Reading a minibinder's interface with lysozyme

A methionine sits among small alanines on the helical face of this target, a lysozyme sequence from Pseudomonadota, forming a nonpolar patch edged by arginine and lysine. All structures and effects on binding described here come from computational prediction, not laboratory measurement.

Target sequence: MRISDKGVAIIKQFEGYRLEPYLDTGGVPTIGYGCTRYENGAVVQLSDLPINQLRANELLAHRLVEFESGVSGSLKVSVSQNQFDALVSFAFNVGVGNLKSSTLLQKLNAGDDVGAAAEFSRWYFDNKKPLKGLLRRRAAEMQLFLKD

Starting binder: RRRRRLSARERRVVAVLLRAILRFIRPYLKANGFDDDDDDDDSADEDDSPLDPDDLVELIEKYLRRYGKKFDDEFFAIIVELFRDVRRLLRRQ

The 93-residue binder meets the target mainly through its first and third helices. Residues numbered above 100 are the target's, and the rest are the binder's unless stated otherwise. Each variant is made from and compared with the reference, the best design so far.

Q: In the starting design, Arg12 forms a salt bridge with Asp112, Leu17 touches Val114 and Leu146, and Phe75 lies against Leu135 and Arg136. Would R12Y+L17Y+F75N hurt how this binder sticks to the target?

A: Yes, it's predicted to hurt badly. The binder sits differently, with Tyr12 on Val114, Tyr17 against Ser121, Ala139 and Met142, and Asn75 by Lys132. The larger side chain at 17 may force the move, though no edit is isolated.

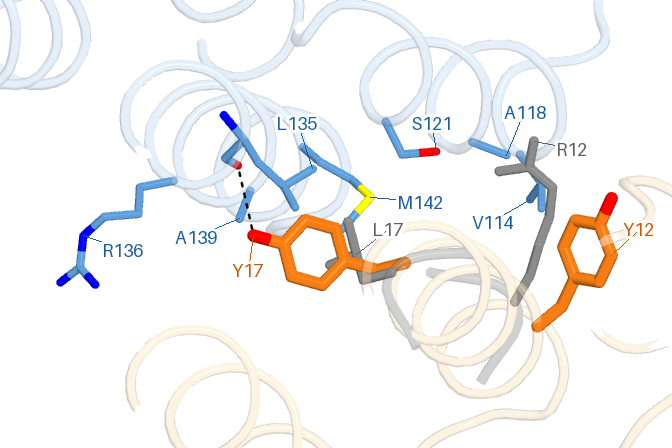
L17Y and R12Y near Val114 and Met142, with the old binder laid onto the new pose, old side chains gray, new ones orange and target residues blue. In every panel, a dashed line is a polar contact in that particular model; the discussion ignores those that don't recur across predictions.

Q: Phe24, in the first helix, nestles among Phe120, Ser121, Arg138, Ala139 and Met142. Is binding lower or higher after F24Y?

A: Lower, by prediction. Tyr24 keeps Ser121 but trades the other partners for Tyr124 and Leu135. Its hydroxyl is probably hard to bury in this largely nonpolar hollow.

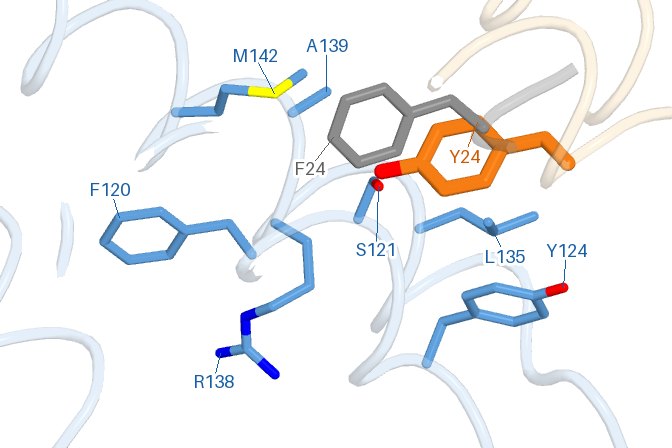
F24Y with target Ser121, Tyr124, Leu135 and Met142.

Q: Hypothetically, would F24K, replacing the same ring beside Ala139 and Met142, make binding worse or better?

A: Much worse, as modelled. The binder cannot be placed reliably, so its contacts are unknown. Burying a charge where the ring sat is likely costly.

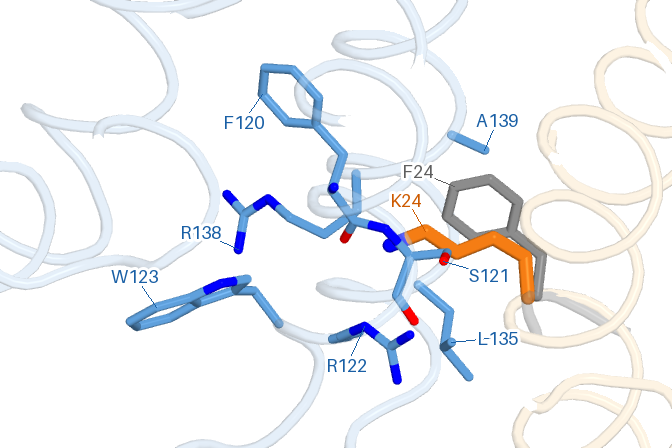
F24K laid onto the earlier design's pose, near target Phe120, Arg138 and Ala139.

Q: Does F24S, putting serine in that hollow by Phe120 and Met142, favour binding or disfavour it?

A: It is expected to disfavour it strongly. No dependable arrangement emerges. Small, polar serine presumably leaves the hollow unfilled.

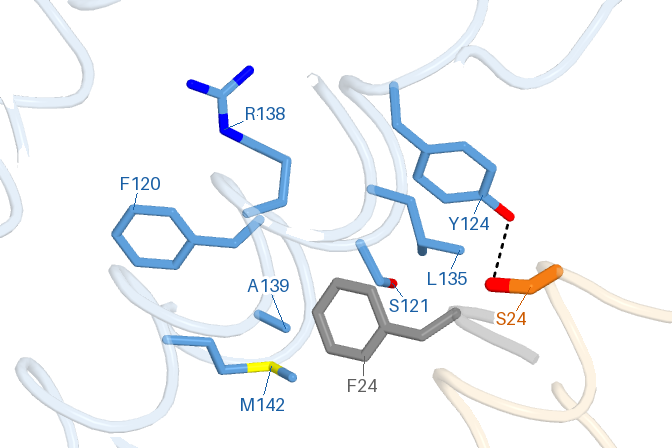
F24S with target Phe120, Ala139 and Met142.

Q: Ile78, in the third helix, rests on Ala139 and Ala140. Gain, loss or no change from I78P?

A: A predicted gain, and this variant becomes the reference. Pro78 keeps Ala139, Phe24 adds Tyr124 and Leu135, and Arg23 gains a backbone hydrogen bond to Tyr124, while Pro27 and Asn32 lose some contacts. Proline often disrupts helices, but here its compact ring may let the binder settle better against the target.

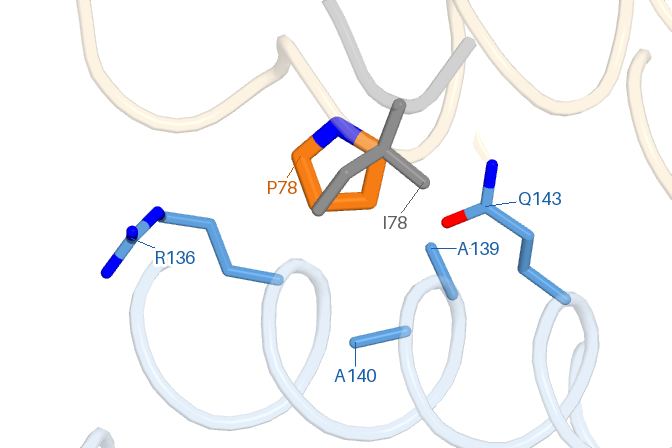
I78P with target Ala139, Ala140 and Gln143.

Q: Along the third helix, Phe75 now touches Lys132 and Arg136, Ile79 meets Leu135, and Leu82 covers Ala139, Met142 and Gln143. Would F75L+I79L+L82A hurt binding?

A: Yes, the predicted harm is large. Leu75 keeps only Arg136, Leu79 has no stable partner, and Ala82 just grazes Met142 and Gln143. Together the edits seem to thin this helix's nonpolar face.

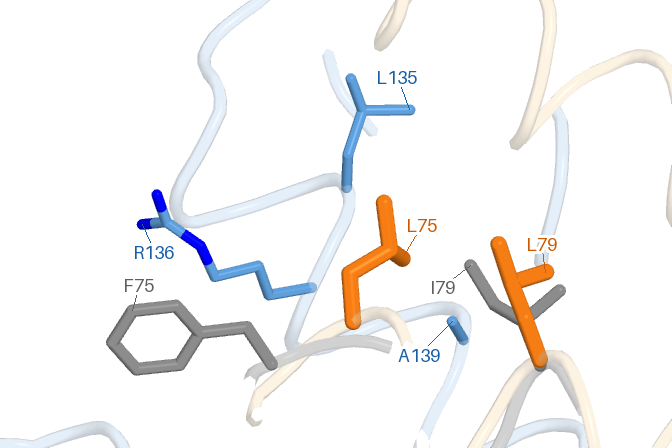
F75L and I79L near target Leu135 and Arg136, with the old binder laid onto the new pose.

Q: Phe24 fills its hollow, Phe75 meets Lys132 and Arg136, and Phe76 touches Lys132 and Leu135. Is binding lower or higher after F24M+F75L+F76V?

A: Neither; it is computed to be essentially the same, and the reference stays. Met24 touches Ser121, Leu135, Arg138 and Ala139, and Leu75 picks up Leu135 as Val76 loses touch with the target. These nonpolar replacements may be adequate, or their effects may cancel.

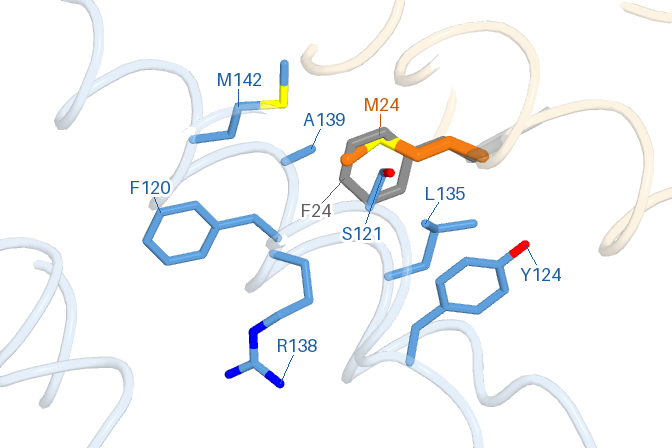
F24M with target Ser121, Leu135, Arg138 and Ala139.

Q: Arg23 hydrogen-bonds to Ser121 and Tyr124 beside Phe24's hollow, while Phe75 leans on Lys132 and Arg136. Hypothetically, would R23Y+F24W+F75E make binding worse or better?

A: Far worse, the prediction says. Tyr23 touches only Tyr124, and Glu75 scarcely reaches Lys132. Trp24 hydrogen-bonds to the Ser121 backbone but misses Phe120, Arg138 and Met142. Tryptophan may be too large, and glutamate's charge seems a poor substitute for a ring's packing.

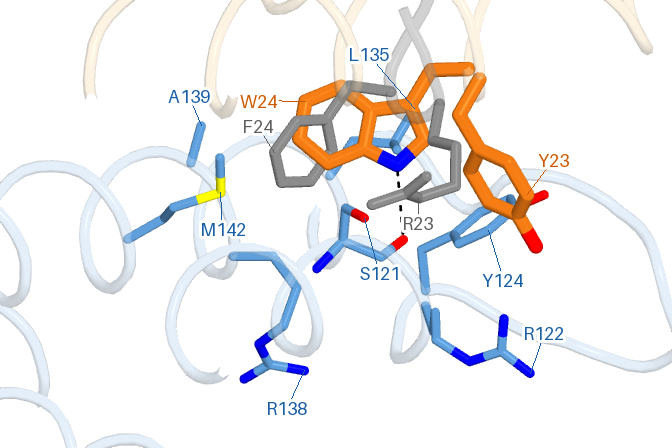
F24W and R23Y with target Ser121, Tyr124 and Leu135.

Q: Val16 touches Val114, while Arg11 and Arg91 make no lasting target contact. Does R11E+V16I+R91Y favour binding or disfavour it?

A: It strongly disfavours predicted binding. Ile16 still touches Val114, and Glu11 and Tyr91 remain off the interface. Some contacts change around Arg23 and Phe24, but they do not clearly explain so large a drop.

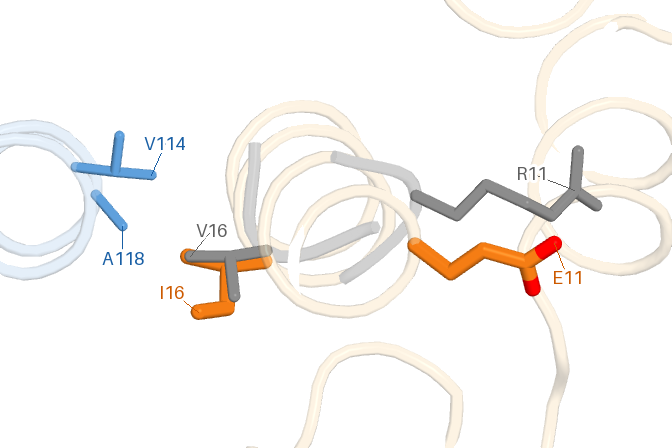
V16I and R11E with target Val114 and Ala118.

Q: Ala20 sits against Ala118 and Met142, one turn from Phe24 in its hollow, and Phe76 touches Lys132 and Leu135. Gain, loss or no change from A20N+F24Y+F76Y?

A: A large computed loss, with no trustworthy placement of the binder. Each edit adds a polar group to a packing surface, which may compound the cost of F24Y alone.

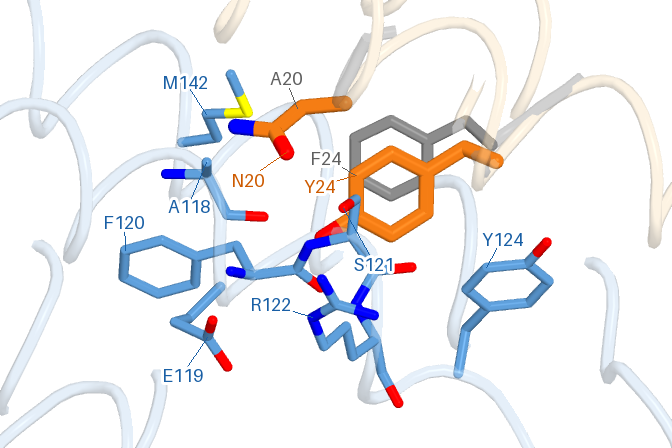
F24Y and A20N laid onto the earlier design's pose, near target Ala118, Ser121 and Met142.

Q: Ala20 and Leu82 both touch Met142, and Arg23 hydrogen-bonds to Ser121. Would A20H+R23M+L82N hurt how the binder sticks?

A: Yes, it's expected to hurt greatly. His20 hydrogen-bonds to Ser121 and the Leu135 backbone, Met23 rests on Ser121, and Asn82 only brushes Gln143. The binder shifts, taking Val16 and Leu17 off Val114, perhaps to make room for histidine.

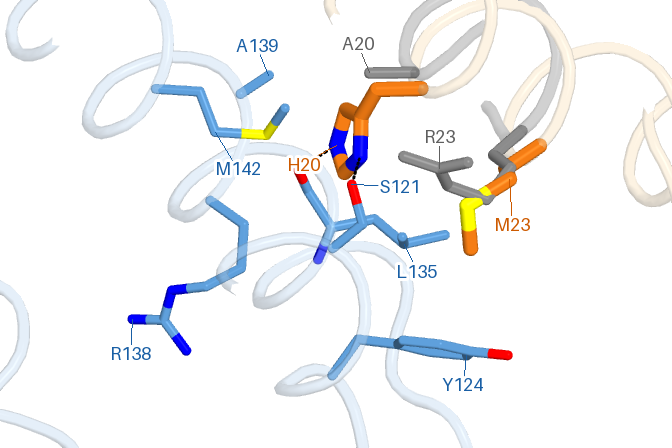
A20H and R23M near target Ser121, Leu135 and Met142, with the old binder laid onto the new pose.

Q: Arg23 bonds to Ser121 close to the like-charged Arg122, Pro27 touches Phe125, and Asp85 hydrogen-bonds to Gln143. Is binding lower or higher after R23K+P27E+D85E?

A: Much lower in the model, which cannot settle on a placement. Two edits preserve charge but could upset hydrogen-bond geometry, and Glu27 may bring an unwelcome charge to a nonpolar contact.

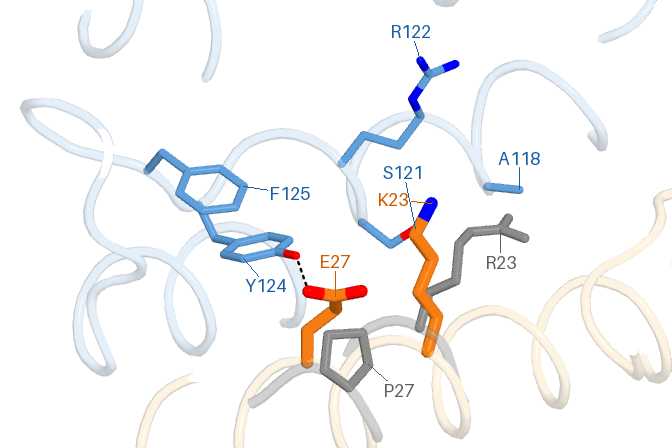
R23K and P27E with target Ser121, Arg122 and Phe125.

Q: Arg23 lies along Arg122, Phe75 along Arg136, and Leu82 against Ala139, Met142 and Gln143. Hypothetically, would R23S+F75M+L82F make binding worse or better?

A: Far worse, by prediction, and the complex is too uncertain to read. Serine may be too short at 23, or phenylalanine too bulky at 82.

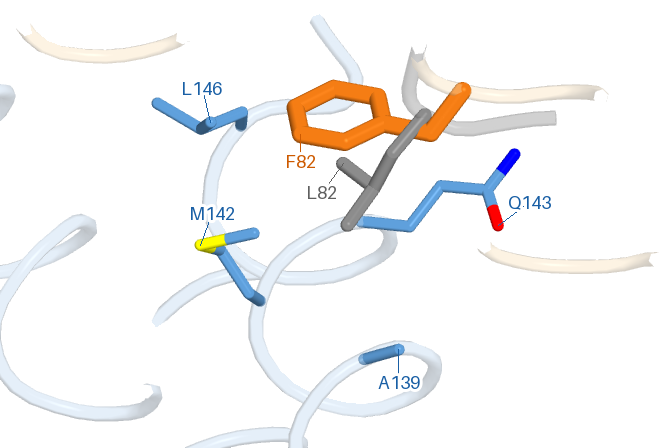
L82F with target Met142, Gln143 and Leu146.

Q: Pro27 and Ala31 touch Phe125 and Pro130 respectively, while Glu74 hardly reaches Arg136. Does P27M+A31I+E74V favour binding or disfavour it?

A: It is predicted to favour it, and all three edits join I78P in the reference. Met27 reaches Tyr124, Pro130 and Leu135. Ile31 covers Pro130, Leu131, Lys132 and Leu135, and Val74 meets the target's Phe14 and Arg136. Broader nonpolar coverage of the target's loop and adjoining helix probably helps, though no single edit can take the credit.

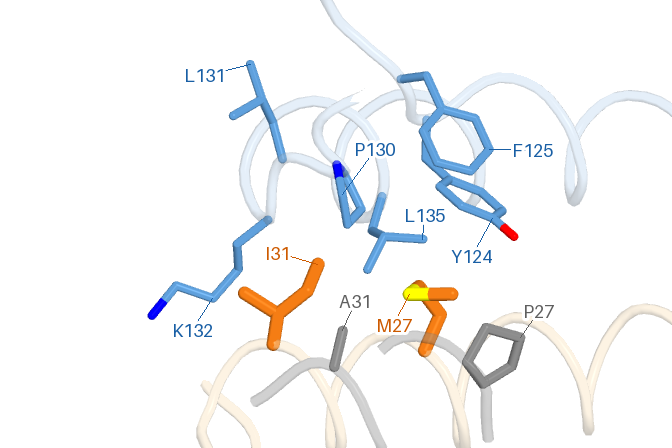
P27M and A31I with target Tyr124, Pro130, Leu131 and Leu135.

Q: Ala20 and Phe24 share Met142, and Asn32 now hydrogen-bonds to Lys132. Gain, loss or no change from A20Y+F24V+N32D?

A: A large predicted loss, although Asp32 forms a salt bridge with Lys132. Tyr20 takes over much of Phe24's hollow, leaving Val24 only Leu135. As with His20, the binder shifts and Val16 and Leu17 leave Val114, suggesting that bulk at 20 displaces the helix.

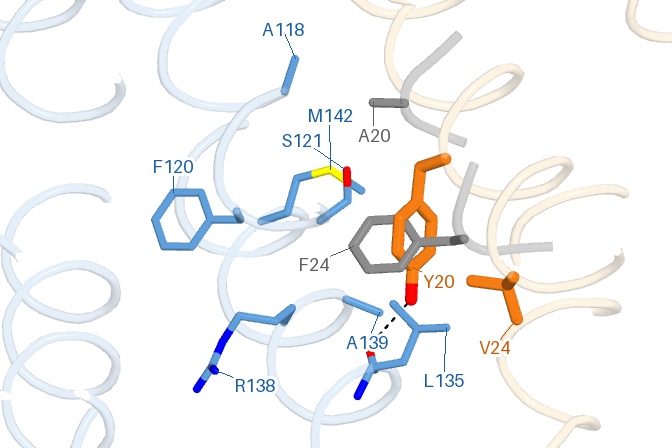
A20Y and F24V with target Ser121, Leu135 and Met142.

Q: Leu17 touches Val114 and Leu146, Ala20 meets Ala118 and Met142, and Pro78 rests on Ala139, Ala140 and Gln143. Would L17M+A20F+P78Y hurt binding?

A: Yes, severely, as modelled. Met17 meets Met142 and Leu146, Tyr78 hydrogen-bonds to Gln143 and the Ala140 backbone, and Phe20 occupies the hollow. The binder shifts again and Val16 loses Val114. A ring at 20 appears to compete for Phe24's place.

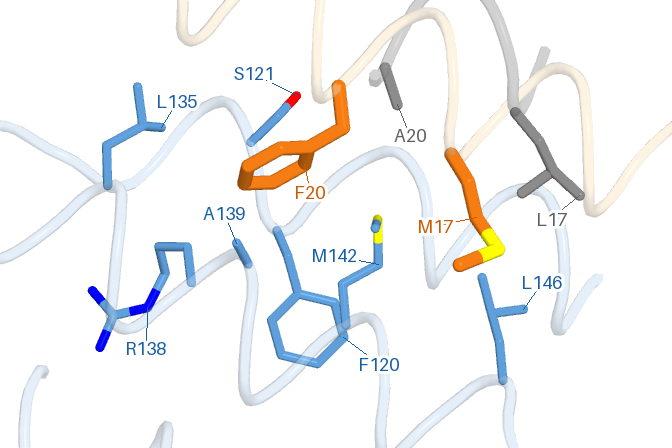
A20F and L17M with target Phe120, Met142 and Leu146.

Q: Phe75 covers Leu135, Arg136 and Ala139, Pro78 lies over Ala139, Ala140 and Gln143, and Leu82 meets Met142 and Gln143. Is binding lower or higher after F75L+P78Y+L82Q?

A: It is computed to be much lower. Tyr78 keeps proline's partners, but Leu75 holds only Arg136, Gln82 skims Gln143 and Leu146, and Ile79 loses Ala139. Reduced nonpolar packing along the third helix is a plausible cause.

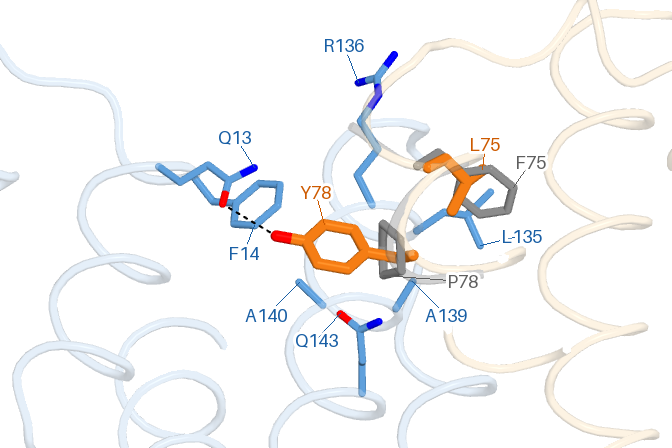
P78Y and F75L with target Arg136, Ala139, Ala140 and Gln143.

Q: Phe24 currently touches Ser121, Leu135, Arg138, Ala139 and Met142. Hypothetically, would F24M alone make binding worse or better?

A: Worse, by prediction. Met24 keeps Ser121, Leu135 and Ala139 but misses Arg138 and Met142. Asp72 also loses its salt bridge to Arg136, and Val74 leaves the target's Phe14. A flexible chain probably fills the hollow less well than a ring, a cost that companion edits or the different reference may have masked earlier.

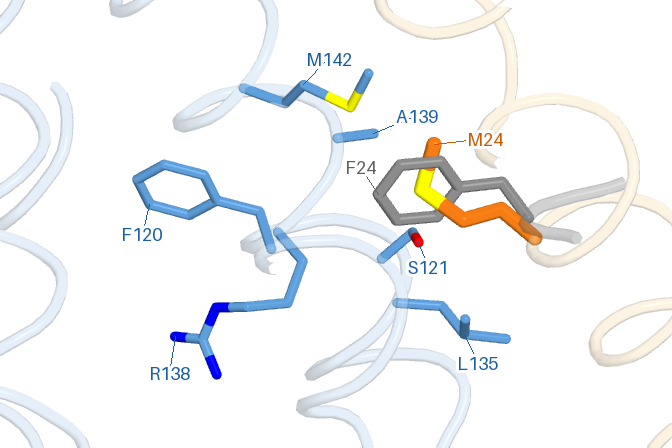
F24M with target Ser121, Arg138, Ala139 and Met142.

The best design carries P27M+A31I+E74V+I78P and is predicted to bind far better than the start, with a confidently modelled interface.

Final binder: RRRRRLSARERRVVAVLLRAILRFIRMYLKINGFDDDDDDDDSADEDDSPLDPDDLVELIEKYLRRYGKKFDDVFFAPIVELFRDVRRLLRRQ

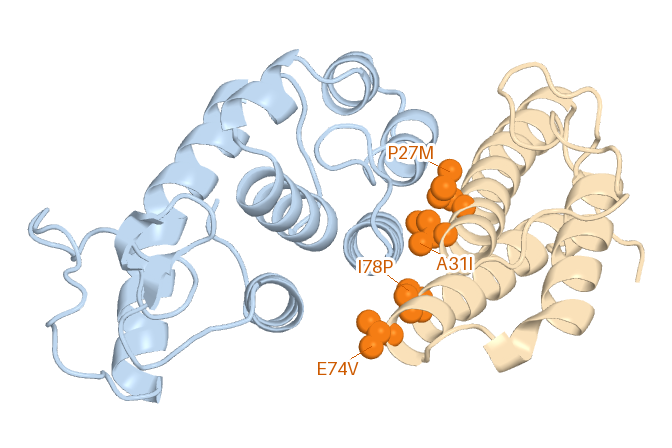
The whole final complex, with the target pale blue, the binder pale orange and side chains that differ from the start as orange spheres.

The predictions favour phenylalanine at binder position 24, in the hollow lined by Ser121, Leu135, Arg138, Ala139 and Met142. As single edits, tyrosine and methionine fare worse there, and lysine and serine far worse. Proline at 78, over Ala139, is the only improvement traced to one edit.

The remaining preferences come from combined edits and are less certain. The predictions favour nonpolar side chains at 27 and 31 against the Pro130 loop, and at 74 beside the target's Phe14. They also favour keeping a small alanine at 20, Val16 and Leu17 on Val114, Arg23 bonded to Ser121, and Phe75 and Leu82 against the helix running from Leu135 to Gln143. They disfavour bulk at 20 and polar replacements at 75 or 82, and they suggest that a new hydrogen bond or salt bridge is not worth displacing the first helix.